Designing a minibinder against a Dactylosporangium PadR family regulator

The target was a PadR family transcriptional regulator from Dactylosporangium, or possibly one domain of it. Its binding site lay across a set of strands and the adjoining loops and helices.

Target sequence: MHSTLLHVDTTQLLKGVLDLAVLAVLRDEDGYGYDILRRLRSAGLDEVGDASVYGTLRRLFQAGMLTTYVVPSESGPHRKYYALNAAGRTQLGASGKVWRGFATTMDQLIGETS

The 93-residue starting minibinder met this surface with its first two helices and the loop between them.

Starting sequence: SEEEIEEEAKRLMKRLQNQAAAEKAAAEAGIDLDSDDEYSLSKEERRRLFSEFISFVKAHPKYLHLYEAYKKLLKELGLTGLLKLLEEVWEEQ

Backbone model:
């Protein structure tokens, strides 16, 4: 019999909210895939991987939430940037509101940690 | 709100100008930007970019001059395929 504790980290929690996190990062500034990954990790989502970010970007684009464009580079490769469009900004607002209600409920169910 | 609309116009134009510059550079180098990868736009992605710009201009007619300026830019750069696509999206909406 191995450990009775499940491995816990933010990875399990992220499975339900990565779309929202990517929308939130793009609200602040347009970004290319690696840049978005770095911003997510800098915000504390250290377990986020490349494939998850690119899969999320593709899903959000197909849902009509994003536009893309290429920025020429003086010395490196051109990069594809992602941006929220109007639908993406609306989605962020709506999903953010739902998240805040959900987070409040979960905090109350779990109890205070202080 | 009027300040937010003006900022949106600036963001959209910067994106369009960046894309036109990239398309021009690729055309001069003989590079195909029509792949779905991290460094180029597919036709669908180009259409999305134009659709968002056109929707903005049609919703805010004071910015119609931006649509005309962008068409002129594409003509000056010789990007006739993109110009056709832009006009195609304009007529669809």
């Amino acid at each position: 019999m191995h450990s009775t504790l499940l491995h816990v980290d933010t990875t399990q929690l992220l499975k339900g909210v990565l779309d929202l996190a990517v929308l939130a990062v793009l609200r602040d500034e347009d970004g290319y895939g690696y840049d978005i990954l770095r911003r997510l990790r800098s915000a504390g989502l250290d377990e986020v991987g490349d494939a998850s970010v690119y899969g999320t970007l593709r899903r959000l684009f197909q849902a009509g939430m994003l536009t893309t464009y290429v920025v020429p580079s003086e010395s490196g490769p051109h990069r594809k940037y992602y941006a929220l469009n109007a639908a993406g900004r609306t989605q962020l607002g709506a999903s953010g509101k739902v998240w805040r209600g959900f987070a409040t409920t979960m905090d109350q169910l779990i109890g205070e940690t202080s | 709100s009027e300040e937010e609309i003006e900022e949106e116009a600036k963001r959209l134009m910067k994106r369009l100008q960046n894309q036109a510059a990239a398309e021009k550079a690729a055309a001069e180098a003989g590079i195909d930007l029509d792949s779905d990868d991290e460094y180029s736009l597919s036709k669908e992605e180009r259409r999305r970019l134009f659709s968002e710009f056109i929707s903005f201009v049609k919703a805010h007619p004071k910015y119609l001059h931006l649509y005309e300026a962008y068409k002129k830019l594409l003509k000056e750069l010789g990007l006739t395929g993109l110009l056709k696509l832009l006009e195609e999206v304009w007529e669809e909406q």

All structures and outcomes were computed, so they describe how good an interface was predicted to be, and none was checked by experiment.

1. Valine in place of Ala21, in the binder's first helix, scored about level with the starting design and was not kept. Both side chains rested against the target's Pro72, and the extra methyl groups found no new partner.

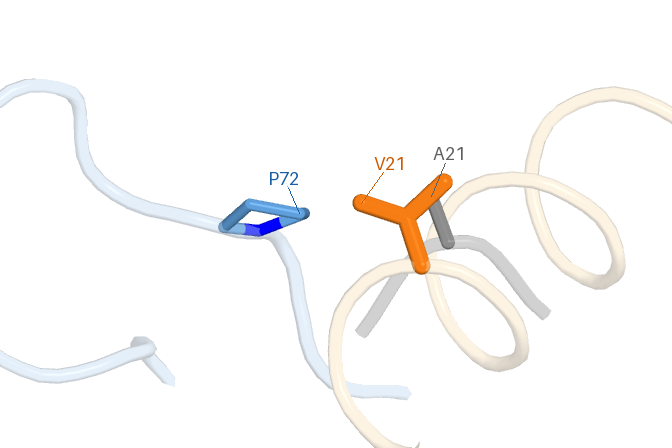
Valine (orange) in place of Ala21 (gray), with the target's Pro72 in blue. Here and below, any dashes link polar atoms that lie close in one sampled model; a bond that most other predictions lack is treated as absent in the text.

2. With lysine in place of Arg48, in the second helix, the variant scored below the starting design. The arginine had hydrogen bonded to the target's backbone at Phe61 and Leu66 while lying against Phe61 and Thr67. The lysine variant could not be placed reliably. Since the charge was preserved, what mattered was probably arginine's reach and its broad, hydrogen-donating guanidinium group.

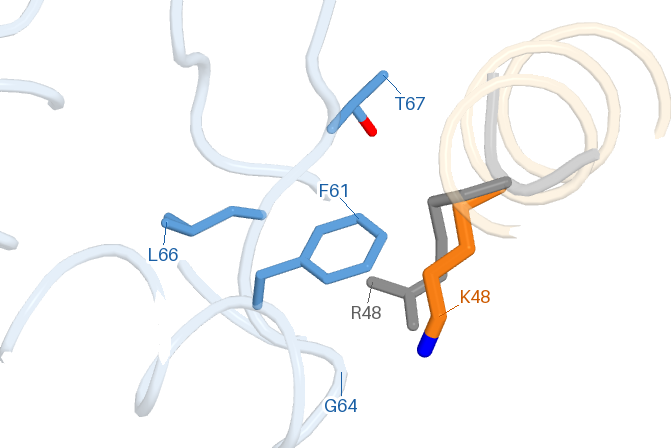
Lysine in place of Arg48, with the target's Phe61, Gly64, Leu66 and Thr67.

3. Arginine in place of Glu52, a turn further along that helix, was expected to reduce affinity sharply. The glutamate had touched and hydrogen bonded to the target's Asn85, whereas the variant had no dependable binding mode. A long, positive side chain may have been unwelcome so near the target's Arg89.

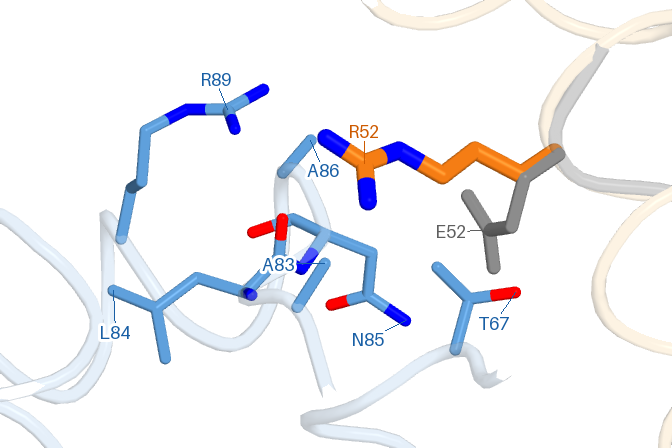
Arginine in place of Glu52, overlaid on the earlier pose, with target residues including Thr67, Asn85 and Arg89.

4. Lysine in place of Asn18 in the first helix, together with aspartate in place of Glu44 in the second, left predicted affinity essentially unchanged. The lysine kept the contact with the target's Val71 and added Tyr69, and the binder's Gln19 settled against the target's Val70. The shorter aspartate, however, nearly lost touch with the target's Phe61. Gain and loss may have cancelled, and neither replacement was retained.

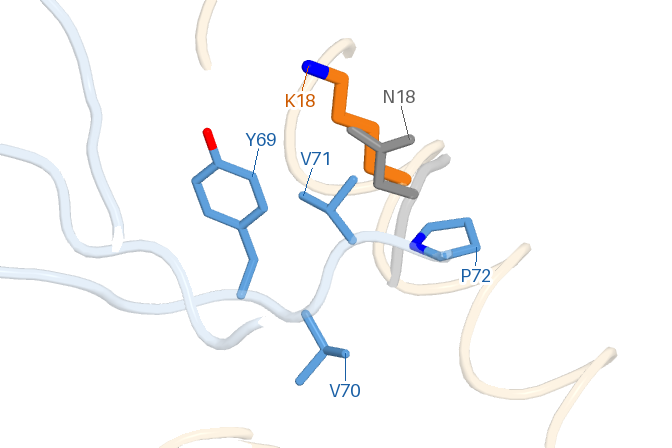
Lysine in place of Asn18, with the target's Tyr69, Val70, Val71 and Pro72.

5. Leucine in place of Glu45, in the second helix, scored far below the starting design. The glutamate had leaned on the target's Phe61 and formed a salt bridge with its Lys80. Leucine could in principle supply the packing but not the charge, which may be why no convincing complex emerged.

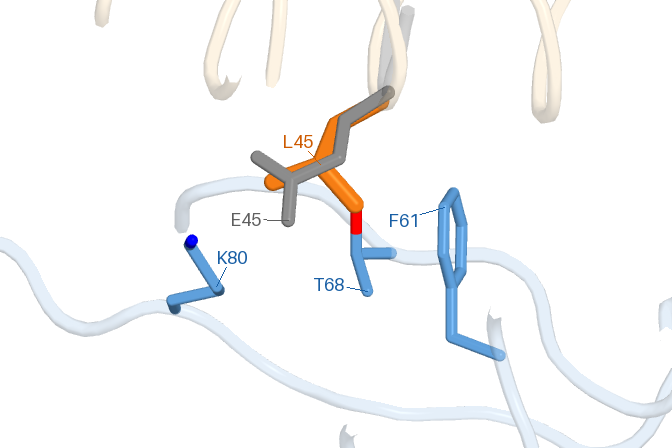
Leucine in place of Glu45, overlaid on the earlier pose, with the target's Phe61, Thr68 and Lys80.

6. Arginine in place of Leu41, in the binder's loop, was expected to reduce affinity greatly. The leucine had nestled among the target's Thr68, Tyr69, Val70 and Lys80; with arginine, the binder's position became uncertain. The likely trouble was forcing a larger, charged group into a spot suited to hydrocarbon, beside a lysine.

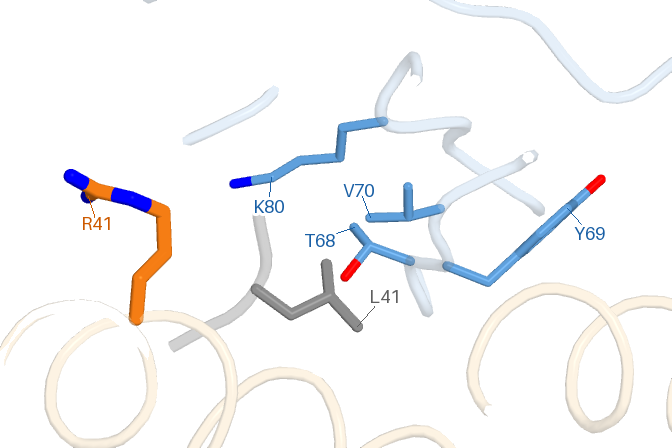
Arginine in place of Leu41, overlaid on the earlier pose, with the target's Thr68, Tyr69, Val70 and Lys80.

7. The variant with asparagine in place of Leu49, in the second helix, scored below the starting design. Leucine had only grazed the target's strand from Thr68's neighbour Thr67 to Tyr69. Asparagine hydrogen bonded to the Thr68 backbone, and the binder's Glu45 gained packing against the target's Thr68 and Lys80. But in the first helix, Glu8, Asn18 and Gln19 lost their respective links to the target's Arg89, Val71 and Val70, which perhaps outweighed the local gain.

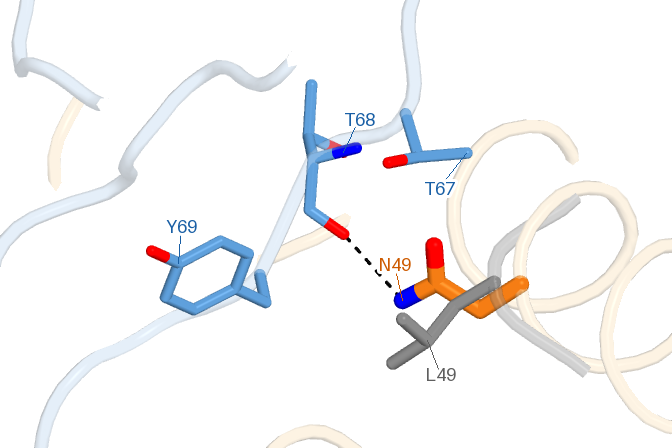
Asparagine in place of Leu49, with the target's Thr67, Tyr69 and Thr68.

8. Isoleucine in place of Glu45 scored far below the starting design. As with leucine, no reliable pose remained. A second hydrophobic side chain faring this way strengthened the inference that the target's Lys80 needed a polar partner here.

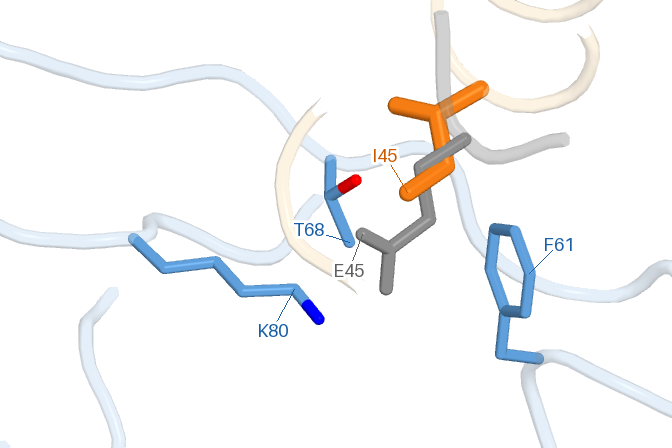
Isoleucine in place of Glu45, with the target's Phe61, Thr68 and Lys80.

9. Leucine in place of Ala22 in the first helix, combined with asparagine in place of Tyr39 in the loop, was expected to reduce affinity severely. The alanine had sat against the target's Val70 and Pro72, and the tyrosine against its Pro77. The variant could not be positioned with confidence. Crowding by leucine or loss of the aromatic ring could have been responsible, but the two were not separated.

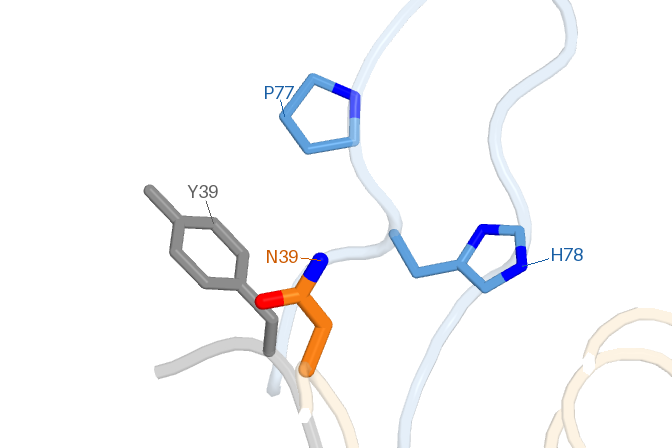
Asparagine in place of Tyr39, overlaid on the earlier pose, with the target's Pro77 and His78.

10. With phenylalanine in place of Glu45 and proline in place of Glu52, the variant scored far below the starting design. It gave no trustworthy complex, having lost the carboxylates that engaged the target's Lys80 and Asn85. Proline may also have distorted the second helix, though the blame could not be apportioned.

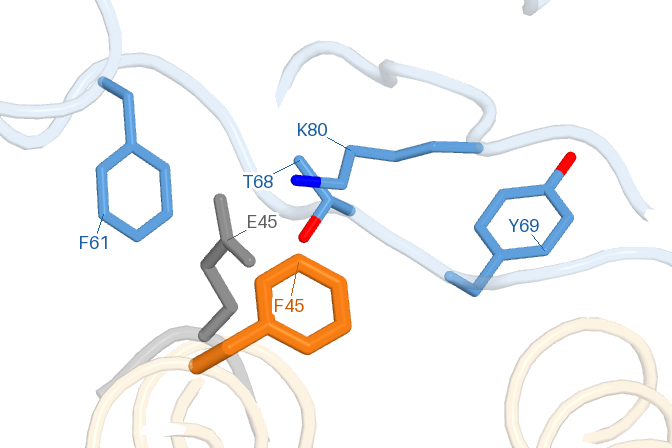
Phenylalanine in place of Glu45, overlaid on the earlier pose, with the target's Phe61, Thr68, Tyr69 and Lys80.

11. Asparagine in place of Asp37, in the loop, scored above the starting design and became the best design so far. Both residues hydrogen bonded to the target's Lys80 through their backbone. Elsewhere, the binder's Glu45 gained packing against the target's Lys80, and Glu52 against its Thr67, while Glu8 lost its salt bridge to the target's Arg89 and Asn18 left its Val71. These contacts gave no clear explanation, although removing a charge from an acidic stretch may have eased repulsion within the loop.

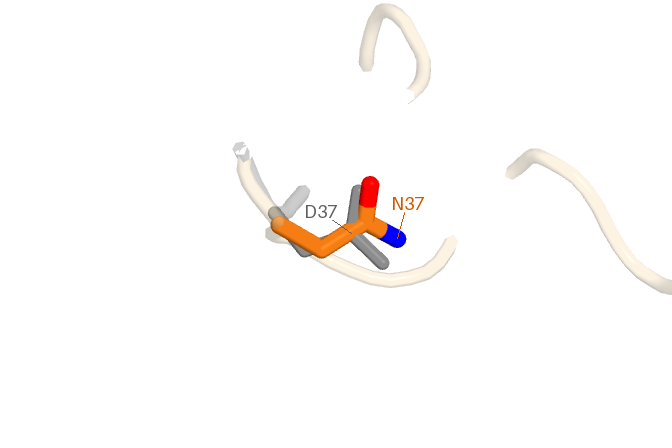
Asparagine in place of Asp37 in the binder.

12. Aspartate in place of Leu41 scored far below the best design so far, which now carried Asn37. Aspartate made no lasting contact with the target, and the binder shifted. Its Asp36 and Asn37 let go of the target's Lys80, and new packing against the target's Val71, Pro72 and His78 did not compensate. With either charge faring badly here, the position appeared to need a hydrophobic side chain.

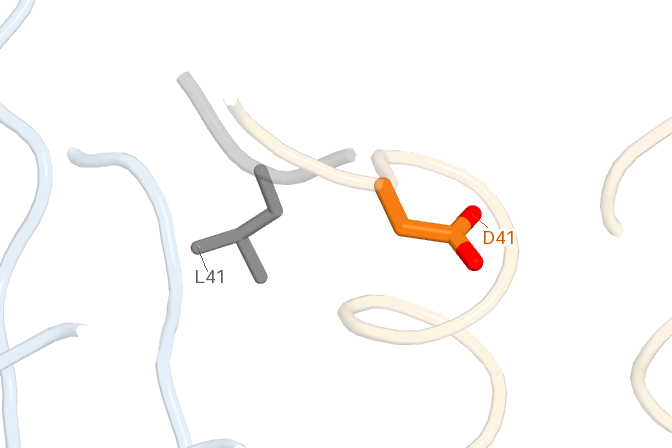
Aspartate in place of Leu41, with the earlier binder overlaid on the new pose.

13. Asparagine in place of Glu44 and glutamate in place of Leu49, both in the second helix, were together expected to reduce affinity. The asparagine only brushed the target's Phe61, where Glu44 had packed, and the new glutamate stayed as loosely engaged with the target's strand as leucine had been. Weaker packing or the relocated charge might have been the cost; neither was tested alone.

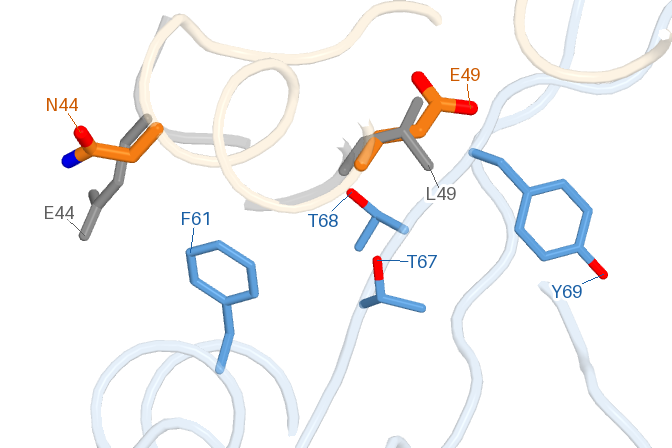
Glutamate in place of Leu49 and asparagine in place of Glu44, with the target's Phe61, Thr67, Thr68 and Tyr69.

14. Phenylalanine in place of Arg15, in the first helix, scored below the best design so far. The ring preserved packing against the target's Tyr69 but could not reproduce the salt bridge to its Asp30. The binder's Arg11 picked up that aspartate, apparently an incomplete substitute for one side chain doing both jobs.

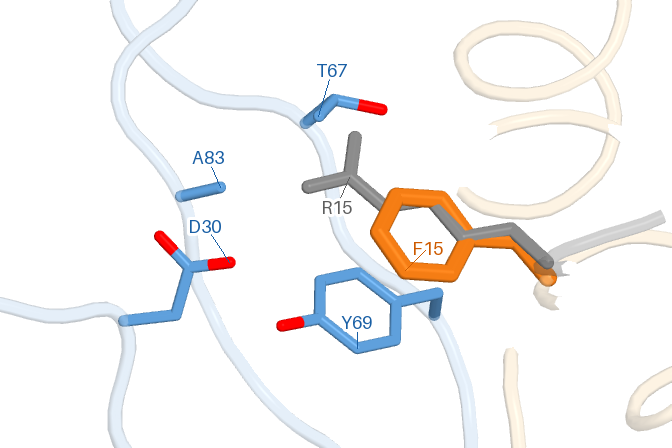
Phenylalanine in place of Arg15, with the target's Asp30, Thr67, Tyr69 and Ala83.

15. A variant with asparagine in place of Glu38 in the loop and histidine in place of Glu45 scored below the best design so far. Glu38 had touched the target's Tyr54 and hydrogen bonded to its Tyr82 and Lys80 backbone. The asparagine held none of these, and the binder's Asp36 and Asn37 also parted from Lys80. Histidine still lay against the target's Phe61, added Thr68, and exchanged the Lys80 salt bridge for a hydrogen bond. That polar link may explain why the drop was milder than with hydrophobic replacements of Glu45, though the paired change left this uncertain.

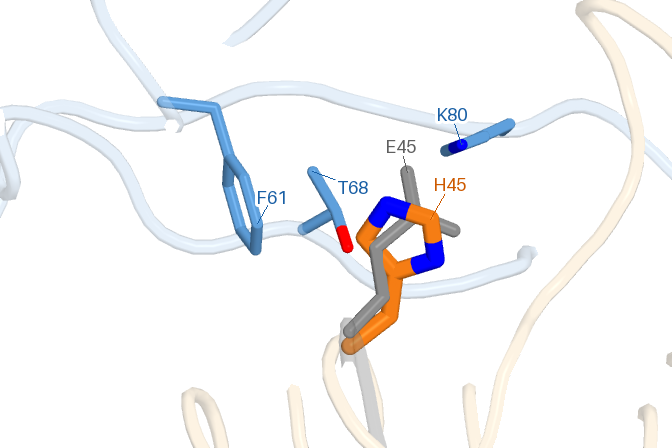
Histidine in place of Glu45, with the target's Phe61, Thr68 and Lys80.

16. Leucine in place of Asn18, along with aspartate in place of Glu52, was expected to enhance affinity, and both were carried forward. Whereas the asparagine had rested on the target's Pro72, leucine lay across its Tyr69 and Val71, and the binder's Ala22 regained contact with Pro72. Aspartate kept the hydrogen bond and packing with the target's Asn85 but no longer packed against Thr67. Covering nonpolar surface with leucine was a plausible source of the gain, but neither replacement was isolated.

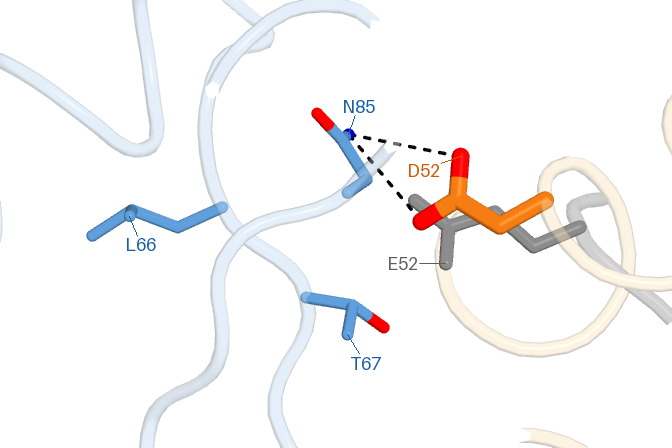
Aspartate in place of Glu52, with the target's Leu66, Thr67 and Asn85.

17. Valine in place of Glu8, in the first helix, scored below the best design so far. Glutamate had only skimmed the target's Arg89, and valine made no consistent contact, so the interface explained little. Lost long-range attraction or valine's poorer fit in helices may have contributed.

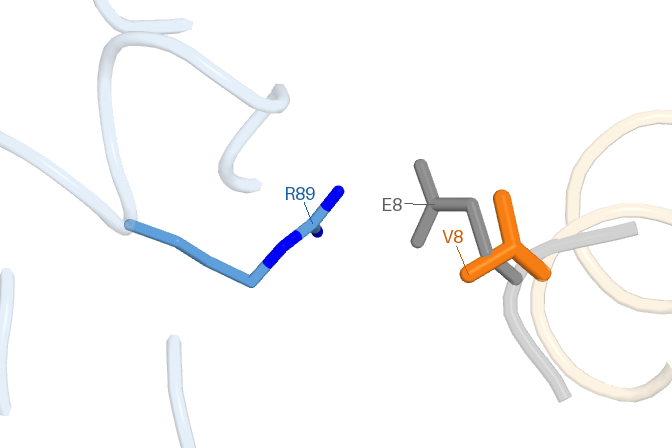
Valine in place of Glu8, with the target's Arg89.

The best design overall was variant 16, with leucine in place of Asn18, asparagine in place of Asp37 and aspartate in place of Glu52. It scored far above the start, and its interface was predicted with confidence.

Final sequence: SEEEIEEEAKRLMKRLQLQAAAEKAAAEAGIDLDSDNEYSLSKEERRRLFSDFISFVKAHPKYLHLYEAYKKLLKELGLTGLLKLLEEVWEEQ

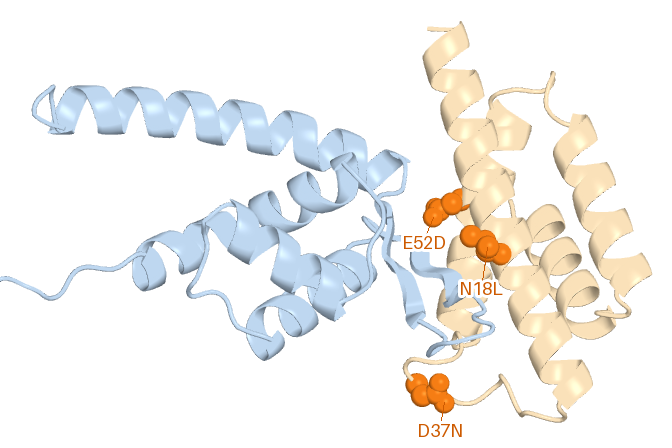
The final complex, with the target in pale blue, the binder in pale orange and the side chains that differ from the start as orange spheres.

Taken together, the predictions favored a binder with hydrophobic Leu41 against the target's strands and acidic Glu45 paired with the target's Lys80, which the binder's loop also held through Asp36 and its backbone. Around this centre they preferred neutral asparagine at binder position 37, Arg48 for bonding to the target's backbone, and Arg15 for spanning the target's Asp30 and Tyr69. Leucine at position 18 and aspartate at 52, the latter facing the target's Asn85, were favored as a pair. The predictions weighed most heavily against a charge at position 41, a hydrophobic side chain at 45, arginine at 52, and leucine at 22 combined with asparagine at 39, and less heavily against asparagine at 49 or valine at 8.